A minibinder against a Lentisphaerae nucleotidyltransferase domain protein

The binder covered a surface of mixed character on the nucleotidyltransferase domain protein of Lentisphaerae bacterium ADurb.BinA184: a tryptophan-bearing loop, the helix that follows it, and nearby strands carrying aspartates. Every structure and binding effect described here was predicted by computation, and none was measured.

Target sequence: MSQMLNERDIQEIVRRIVEVADPERIILFGSYANGTATEDSDVDLLVVTEALVGPREETVRVRRALDPFRVGFDLILCSTEDFEVRRQAKWHIVYEADKTGRLLYDRRGIQPTGAQRVA

Starting binder, 76 residues: QLISEEELFERLRAARKNEKAFIEALKAFGVTDLDEEDREVIKELVESDDDKEKLFKLRKFLTIYFMNNGISFRLN

Folding the sequences together gives this model.
Amino acid sequence: MSQMLNERDIQEIVRRIVEVADPERIILFGSYANGTATEDSDVDLLVVTEALVGPREETVRVRRALDPFRVGFDLILCSTEDFEVRRQAKWHIVYEADKTGRLLYDRRGIQPTGAQRVA
Amino acid sequence: QLISEEELFERLRAARKNEKAFIEALKAFGVTDLDEEDREVIKELVESDDDKEKLFKLRKFLTIYFMNNGISFRLN
């Protein structure tokens, strides 16, 4: 895609994901979270849901909700249970998202423990 | 039976740009079924000189691999 997202775009992305997936958390990570994004960068998102029965089908539903945006999305979906396990595994992308990402949404309104990155 | 994540990272560091050694370390960690596209990703990863980007892409690759293959194993 040819254009970087602004904060309004990010908030709309959050609203669309919440509507279709009712997540517990949404975490932005990668270049958009650490301020190194370019117009060619994908948007890396971790979506945590209480129950995740069909992760492939749910990923398709979320991806379709984001179709109007003209950027690439890298979506990782996981259950709350898997998130708690995977955030301790240094090989896992959830670990990176948890430690370096930016929390965009928390159903309970609680700020997660860890570092927050800004551009 | 599988190597720990600590042993994985030690072996990957020691492999440097040796693709065969890199793949053998991944197999020892449970990544046993690599198709042609996976091998191309690994080749690009092995040749990368940007350690931060390399680590980020490695974590993404491993995460997606295990998620797609449904392999259950204990975290080391």

At the outset, the binder's fourth helix made most of the contacts, while side chains from its first, second and fourth helices and its terminal loop gathered around target Trp91. Each round made substitutions in the parent, the best design up to that point.

1. The first round tried p.Glu5Leu/p.Arg59His. Both original residues touched target Trp91 and hydrogen-bonded to the Lys90 backbone, and Arg59 also formed a salt bridge with target Glu96. Predicted affinity was far lower than the parent's, and the variant was dropped. No reliable binding arrangement emerged. A short, mostly neutral histidine would probably lose the salt bridge, although either substitution could have been responsible.

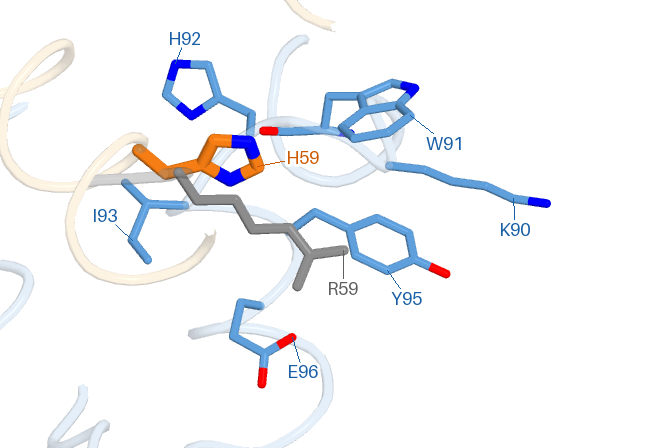
The p.Arg59His substitution near target Lys90, Trp91 and Glu96, with the old side chain gray, the new one orange and target residues blue. Each close-up shows one of several predicted models, with close polar atoms joined by dashes; the text follows the consensus of the predictions, so the two can differ.

2. In p.Glu5Pro/p.Phe29Met/p.Leu62His/p.Ile64Thr, the first three residues replaced had lain against target Trp91, while Ile64 had grazed target Ile76. The modelled interaction lost much of its strength, and the parent stayed. The binder could not be placed with confidence. Proline may have disturbed the first helix, but its effect was not isolated.

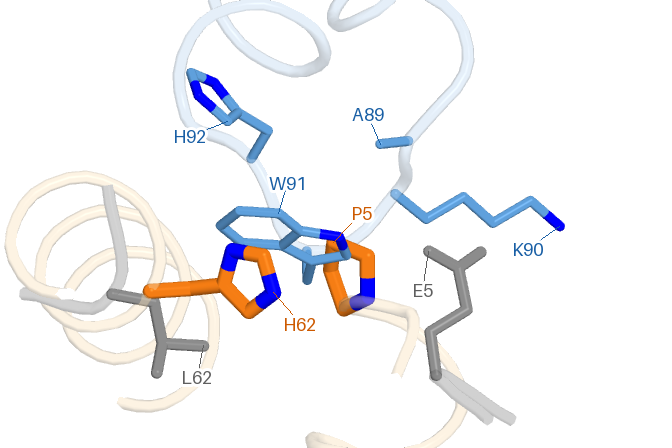
The p.Glu5Pro/p.Leu62His substitutions, laid onto the parent's pose beside target Lys90, Trp91 and His92.

3. The single substitution p.Arg59Lys replaced an arginine that contacted target Lys90, Trp91, His92, Ile93 and Glu96. It rendered the binder less potent in the prediction and was not kept. Lysine preserved the hydrogen bond and salt bridge but no longer touched His92. Binder Phe29 and Leu62 also left Trp91, and Thr63 lost its bond to the Ile93 backbone. Charge alone seemed insufficient; arginine's broad, flat end may have helped seat the target loop.

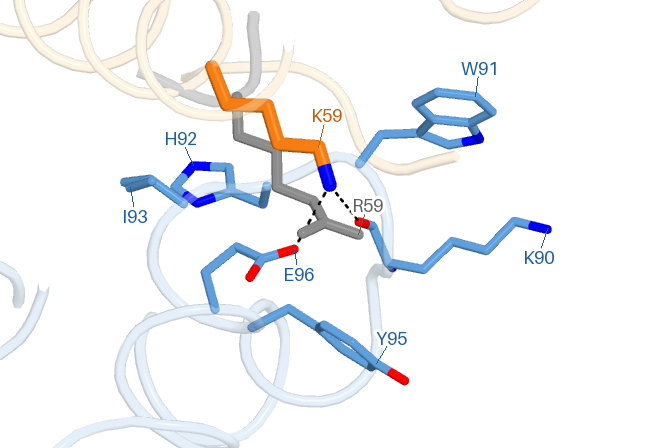
The p.Arg59Lys substitution among target Lys90, Trp91, His92, Ile93 and Glu96.

4. Next, p.Leu62Gln changed a fourth-helix leucine resting against target Trp91. Swapped into the parent, it impaired predicted binding and was discarded. No dependable complex was available to explain this, though glutamine may have given up nonpolar contact without gaining a compensating bond.

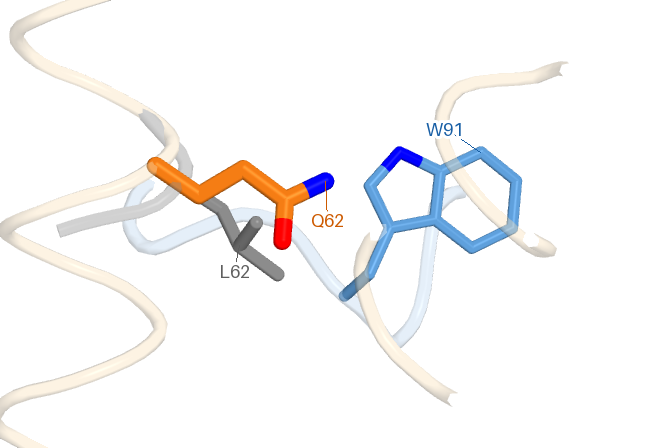
The p.Leu62Gln substitution beside target Trp91.

5. The pair p.Phe9Ile/p.Thr63Val replaced a ring touching target Trp91 and a threonine that met target His92 and Ile93, hydrogen-bonding to the latter's backbone. In the model, the binder appeared far worse at binding, so the parent was retained. The variant's position was uncertain. Loss of the ring, the hydroxyl or both could have mattered.

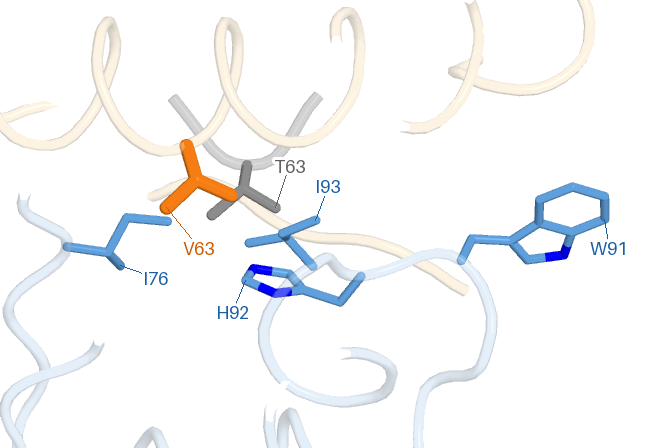
The p.Thr63Val substitution near target Ile76, His92 and Ile93.

6. With p.Phe56Tyr/p.Leu75Ile, the changes fell on a phenylalanine lodged among target Phe29, Gly30, Asp44, Ile93 and Glu96, and a loop leucine touching target Trp91. Computed affinity was much lower, and neither was kept. No convincing pose was found. Tyrosine's hydroxyl may have crowded the site, but it was not tested alone.

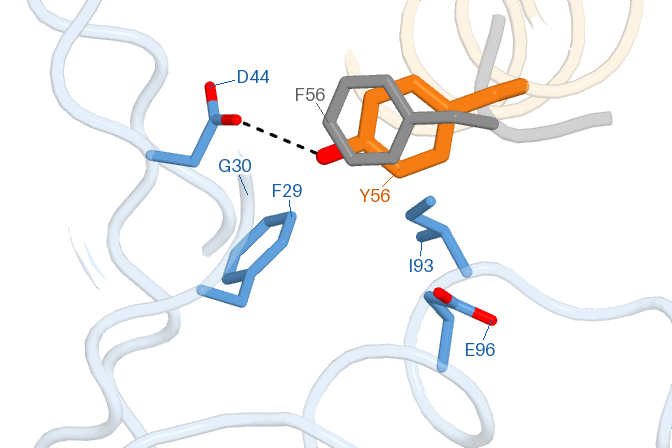
The p.Phe56Tyr substitution among target Phe29, Gly30, Asp44, Ile93 and Glu96.

7. The variant p.Arg59Tyr/p.Thr63Ile replaced the arginine paired with target Glu96 and the threonine bonded to target Ile93. The predicted interaction weakened greatly, leaving the parent in place. New contacts could not be assigned, but tyrosine cannot supply a positive charge, nor isoleucine a side-chain hydrogen bond.

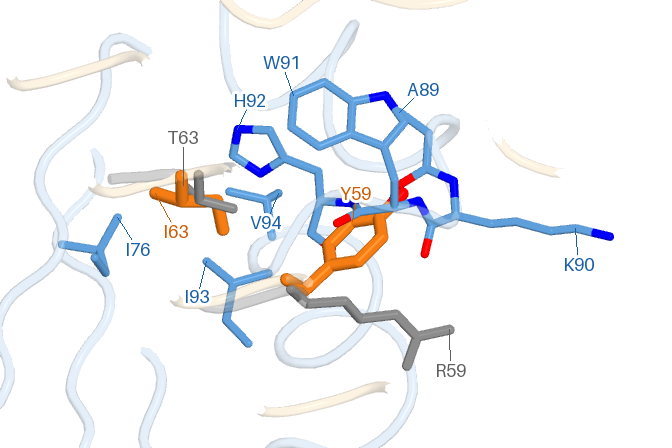
The p.Arg59Tyr/p.Thr63Ile substitutions, overlaid on the parent's pose near target Trp91, His92 and Ile93.

8. In p.Phe29Leu/p.Arg59Trp/p.Leu62Met/p.Thr63Ile, three neighbours of target Trp91 changed along with the threonine beside target Ile93. The set rendered the binder far less potent in the model and was rejected. The binding mode was unresolved. Losing Arg59 plausibly contributed, since even lysine had been an inferior replacement.

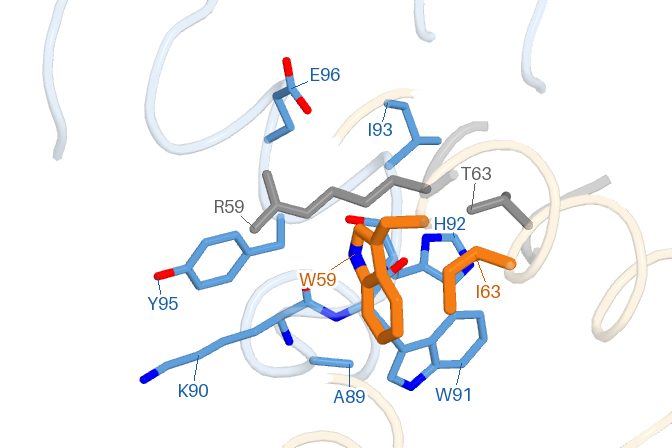
The p.Arg59Trp/p.Thr63Ile substitutions, laid onto the parent's pose near target Trp91, Ile93 and Glu96.

9. The pair p.Glu5Asp/p.Arg59Tyr altered both residues that hydrogen-bonded to the backbone of target Lys90. Introduced into the parent, it impaired computed binding and went no further. Without a trustworthy pose, it was unclear why the loss was milder than in round 7, which also placed tyrosine at position 59.

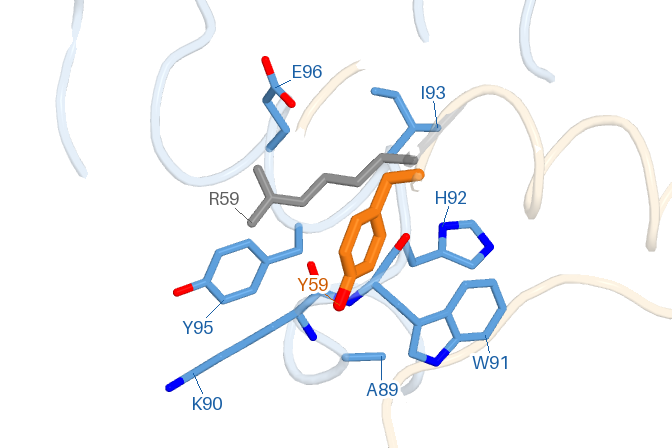
The p.Arg59Tyr substitution, overlaid on the parent's pose near target Lys90, Trp91 and Glu96.

10. The set p.Glu5Asp/p.Lys60Arg/p.Leu62Ile/p.Phe66Asn changed three residues touching target Trp91, together with Lys60, which formed salt bridges to target Asp44 and Asp74. The modelled binder appeared much worse at binding, and the parent stood. No clear placement emerged. Every charge was conserved, suggesting that side-chain shape or the lost aromatic ring mattered.

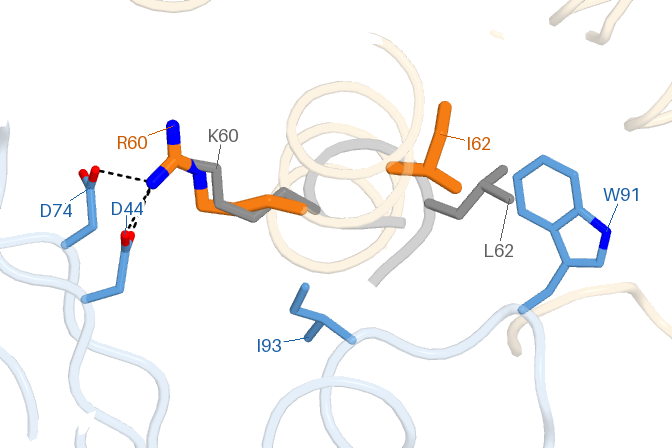
The p.Lys60Arg/p.Leu62Ile substitutions with target Asp44, Asp74, Trp91 and Ile93.

11. In p.Lys60Ala/p.Leu62Glu, the lysine bridging the target aspartates and the leucine against target Trp91 were replaced. Predicted affinity fell far below the parent's, and the pair was dropped. The complex was poorly defined, but removing a positive charge and adding a negative one probably suited this acidic patch badly.

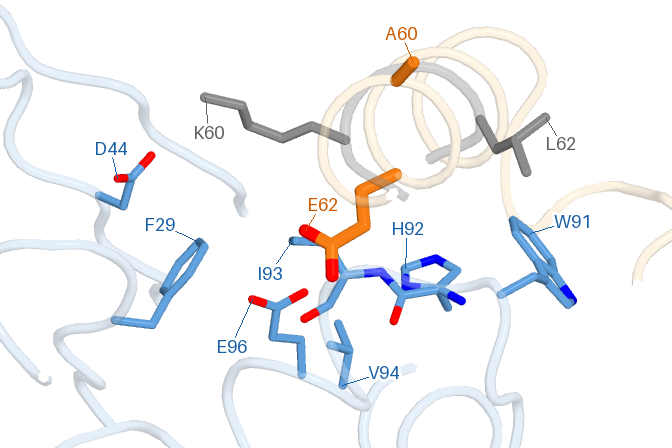
The p.Lys60Ala/p.Leu62Glu substitutions, laid onto the parent's pose near target Asp44, Trp91 and Glu96.

12. The substitution p.Phe56Glu changed only the ring lying against target Phe29, Gly30 and Ile93. The computed interaction lost a great deal of strength, so phenylalanine remained. Although no reliable pose resulted, glutamate would likely sacrifice nonpolar contact while bringing negative charge close to target Asp44 and Glu96.

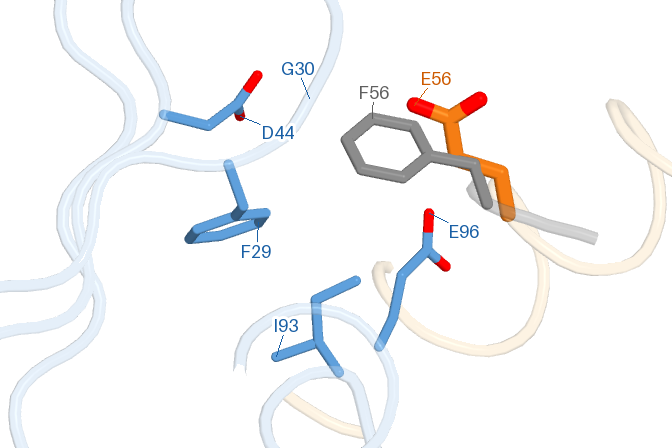
The p.Phe56Glu substitution, overlaid on the parent's pose among target Phe29, Asp44, Ile93 and Glu96.

13. The pair p.Phe29Ser/p.Thr63His replaced the binder's second-helix contact with target Trp91 and the threonine beside target His92 and Ile93. It rendered the binder less potent by prediction and was set aside. Its contacts remained uncertain; serine offers little surface, and histidine may have been too bulky.

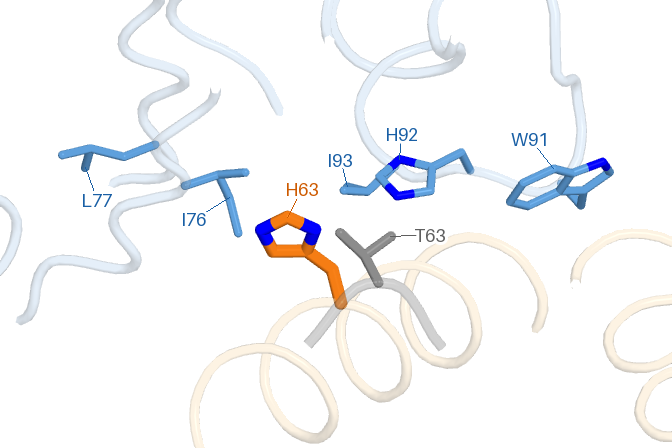
The p.Thr63His substitution near target Ile76, Leu77, His92 and Ile93.

14. The substitution p.Lys57Arg changed a fourth-helix residue with no persistent target contact. Swapped into the parent, it boosted predicted binding, and the variant became the new parent. Arginine made no lasting contact either, and binder Leu75 lost its contact with target Trp91. The contacts did not explain the gain.

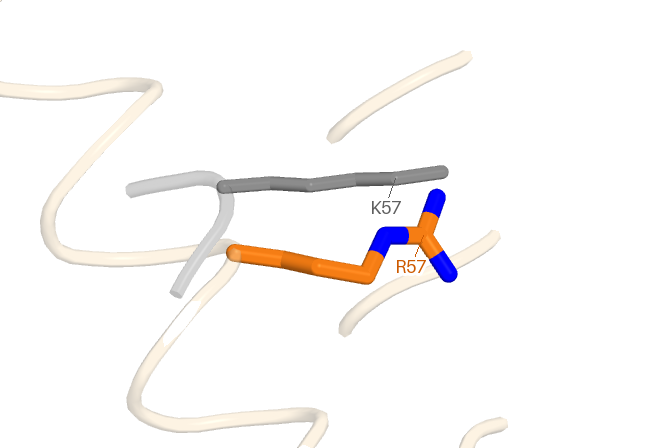
The p.Lys57Arg substitution, with no target residue close enough to be drawn.

15. In the terminal loop, p.Phe73Glu/p.Leu75Lys replaced a phenylalanine that just brushed target Arg86 and a leucine now without a stable partner. In the model, the binder appeared better at binding, and both substitutions were carried forward. Neither new residue engaged the target consistently. Charged side chains may simply have suited a loop open to water.

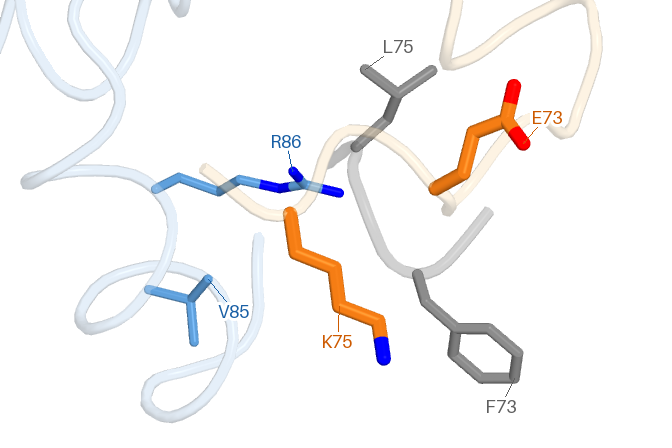
The p.Phe73Glu/p.Leu75Lys substitutions near target Val85 and Arg86, with the old binder laid onto the new pose.

16. The next set was p.Glu5Ser/p.Leu62Lys/p.Thr63Ala/p.Met67Gln. In this parent, Glu5 hydrogen-bonded to the target backbone at Lys90 and Trp91, Leu62 touched Trp91, Thr63 contacted His92 and bonded to Ile93, and Met67 had no regular partner. Predicted affinity was far higher, and this variant became the parent. The binder shifted on the target. Ser5 touched Trp91, Lys62 hydrogen-bonded to that residue's backbone, and Ala63 fitted against target Ile76 and Ile93. Gln67 formed hydrogen bonds with target Thr59 and the backbone of target Leu75 and Leu77. Binder Glu6 and Leu55 gained contact with Trp91, and Lys60 settled against Asp74, while binder Phe9, Phe29 and Arg59 parted from target Lys90, Trp91 and Tyr95, respectively. Smaller residues at positions 5 and 63 may have allowed a seating in which glutamine's amide, both donor and acceptor, reached the target strand. No single substitution could be credited.

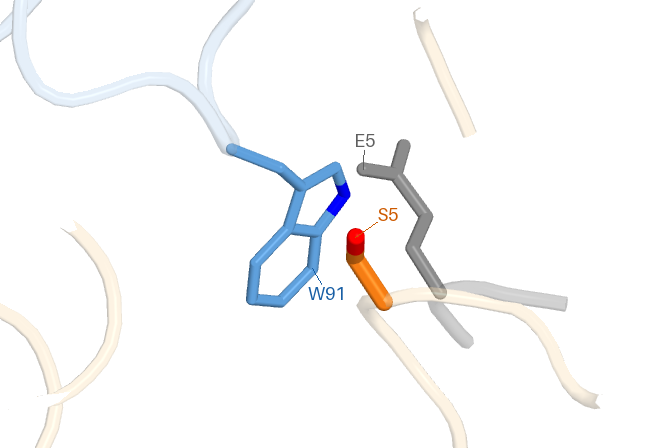
The p.Glu5Ser substitution beside target Trp91, with the old binder laid onto the new pose.

17. The substitution p.Phe9Leu replaced a first-helix ring that still touched target Trp91. The modelled interaction lost much of the parent's strength, and phenylalanine was kept. Leucine held no steady contact, and binder Ser5, Glu6 and Leu55 also left Trp91. New contacts from binder Arg59 to the Trp91 backbone, and from Glu73 to target Arg86 and His92, did not compensate. The larger ring probably supported the whole cluster around the tryptophan.

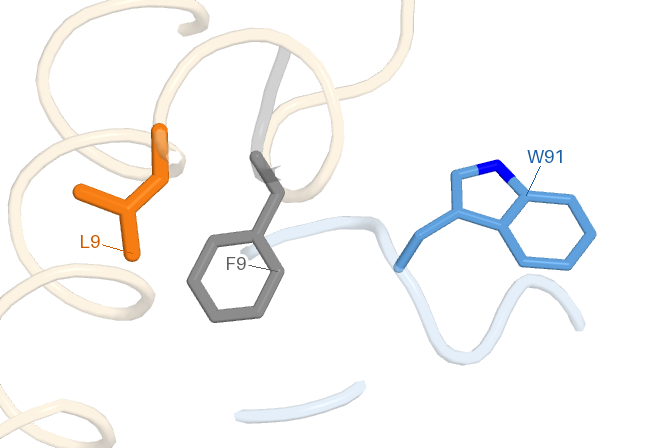
The p.Phe9Leu substitution beside target Trp91.

18. The set p.Glu6Asp/p.Phe56Trp/p.Lys60Asn/p.Lys75Glu altered, in order, a contact with target Trp91, the ring against target Phe29, the bridge to target Asp44 and Asp74, and a glancing contact with target Ala89 and His92. It rendered the binder far less potent in the prediction and was discarded. No credible complex emerged. Crowding by tryptophan and loss of the salt bridges were both plausible causes.

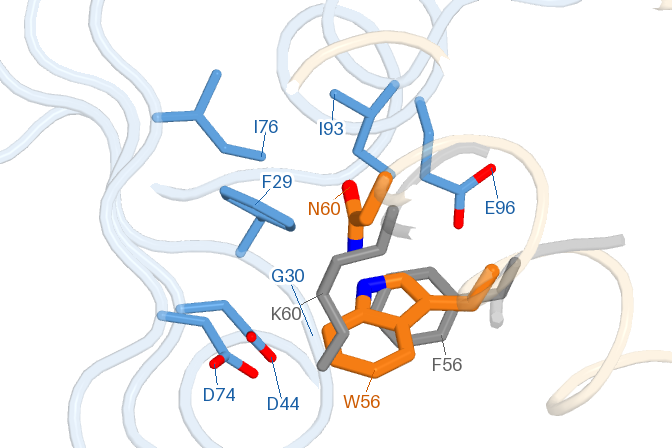
The p.Phe56Trp/p.Lys60Asn substitutions, laid onto the parent's pose near target Phe29, Asp44, Asp74 and Ile93.

19. The pair p.Leu55Gln/p.Ala63Ser replaced a leucine against target Trp91 and an alanine against target Ile76 and Ile93. Placed in the parent, it severely impaired predicted binding and was not adopted. The pose was indeterminate. Both substitutions put polar groups at nonpolar contacts, where shedding water may have cost more than any new bond repaid.

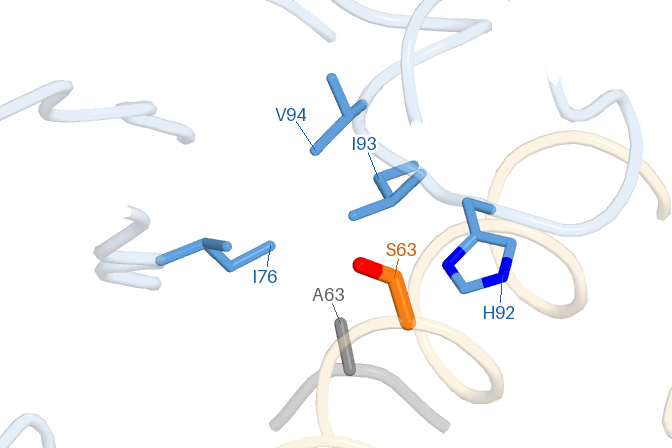
The p.Ala63Ser substitution, overlaid on the parent's pose near target Ile76, His92 and Ile93.

The best design was the product of round 16, carrying p.Glu5Ser/p.Lys57Arg/p.Leu62Lys/p.Thr63Ala/p.Met67Gln/p.Phe73Glu/p.Leu75Lys. Its interface was confidently modelled, and its predicted binding was far better than that of the starting binder.

Final sequence: QLISSEELFERLRAARKNEKAFIEALKAFGVTDLDEEDREVIKELVESDDDKEKLFRLRKFKAIYFQNNGISERKN

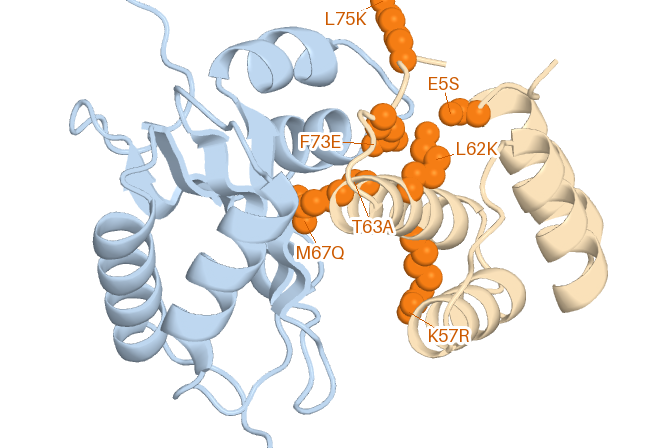
The whole final complex, with the target pale blue, the binder pale orange and side chains that differ from the start as orange spheres.

The predictions favored a binder that surrounded target Trp91 and laid its fourth helix across target Ile93. Single substitutions gave the clearest support to three binder residues: Phe9 against Trp91, Phe56 against target Phe29 and Ile93, and Arg59 linking the target's Lys90 backbone with Glu96. Lys60 complemented target Asp44 and Asp74, although it was never changed alone.

The best predicted arrangement also combined a small Ser5, Glu6 and a nonpolar Leu55 beside Trp91, Lys62 bonded to that residue's backbone, a compact Ala63, and Gln67 bonded to the target strand. At the periphery, binder Ile64 met target Asp74 and Ile76, Asn68 bonded to target Arg56, and binder residues 72 to 74 engaged target Arg86 and His92. The predictions disfavored leucine at position 9, negative charge at 56 and even a conservative replacement of Arg59. On the weaker evidence of combined substitutions, they also argued against larger rings at 56, replacing Lys60, a polar residue at 55 and anything bulkier than alanine at 63.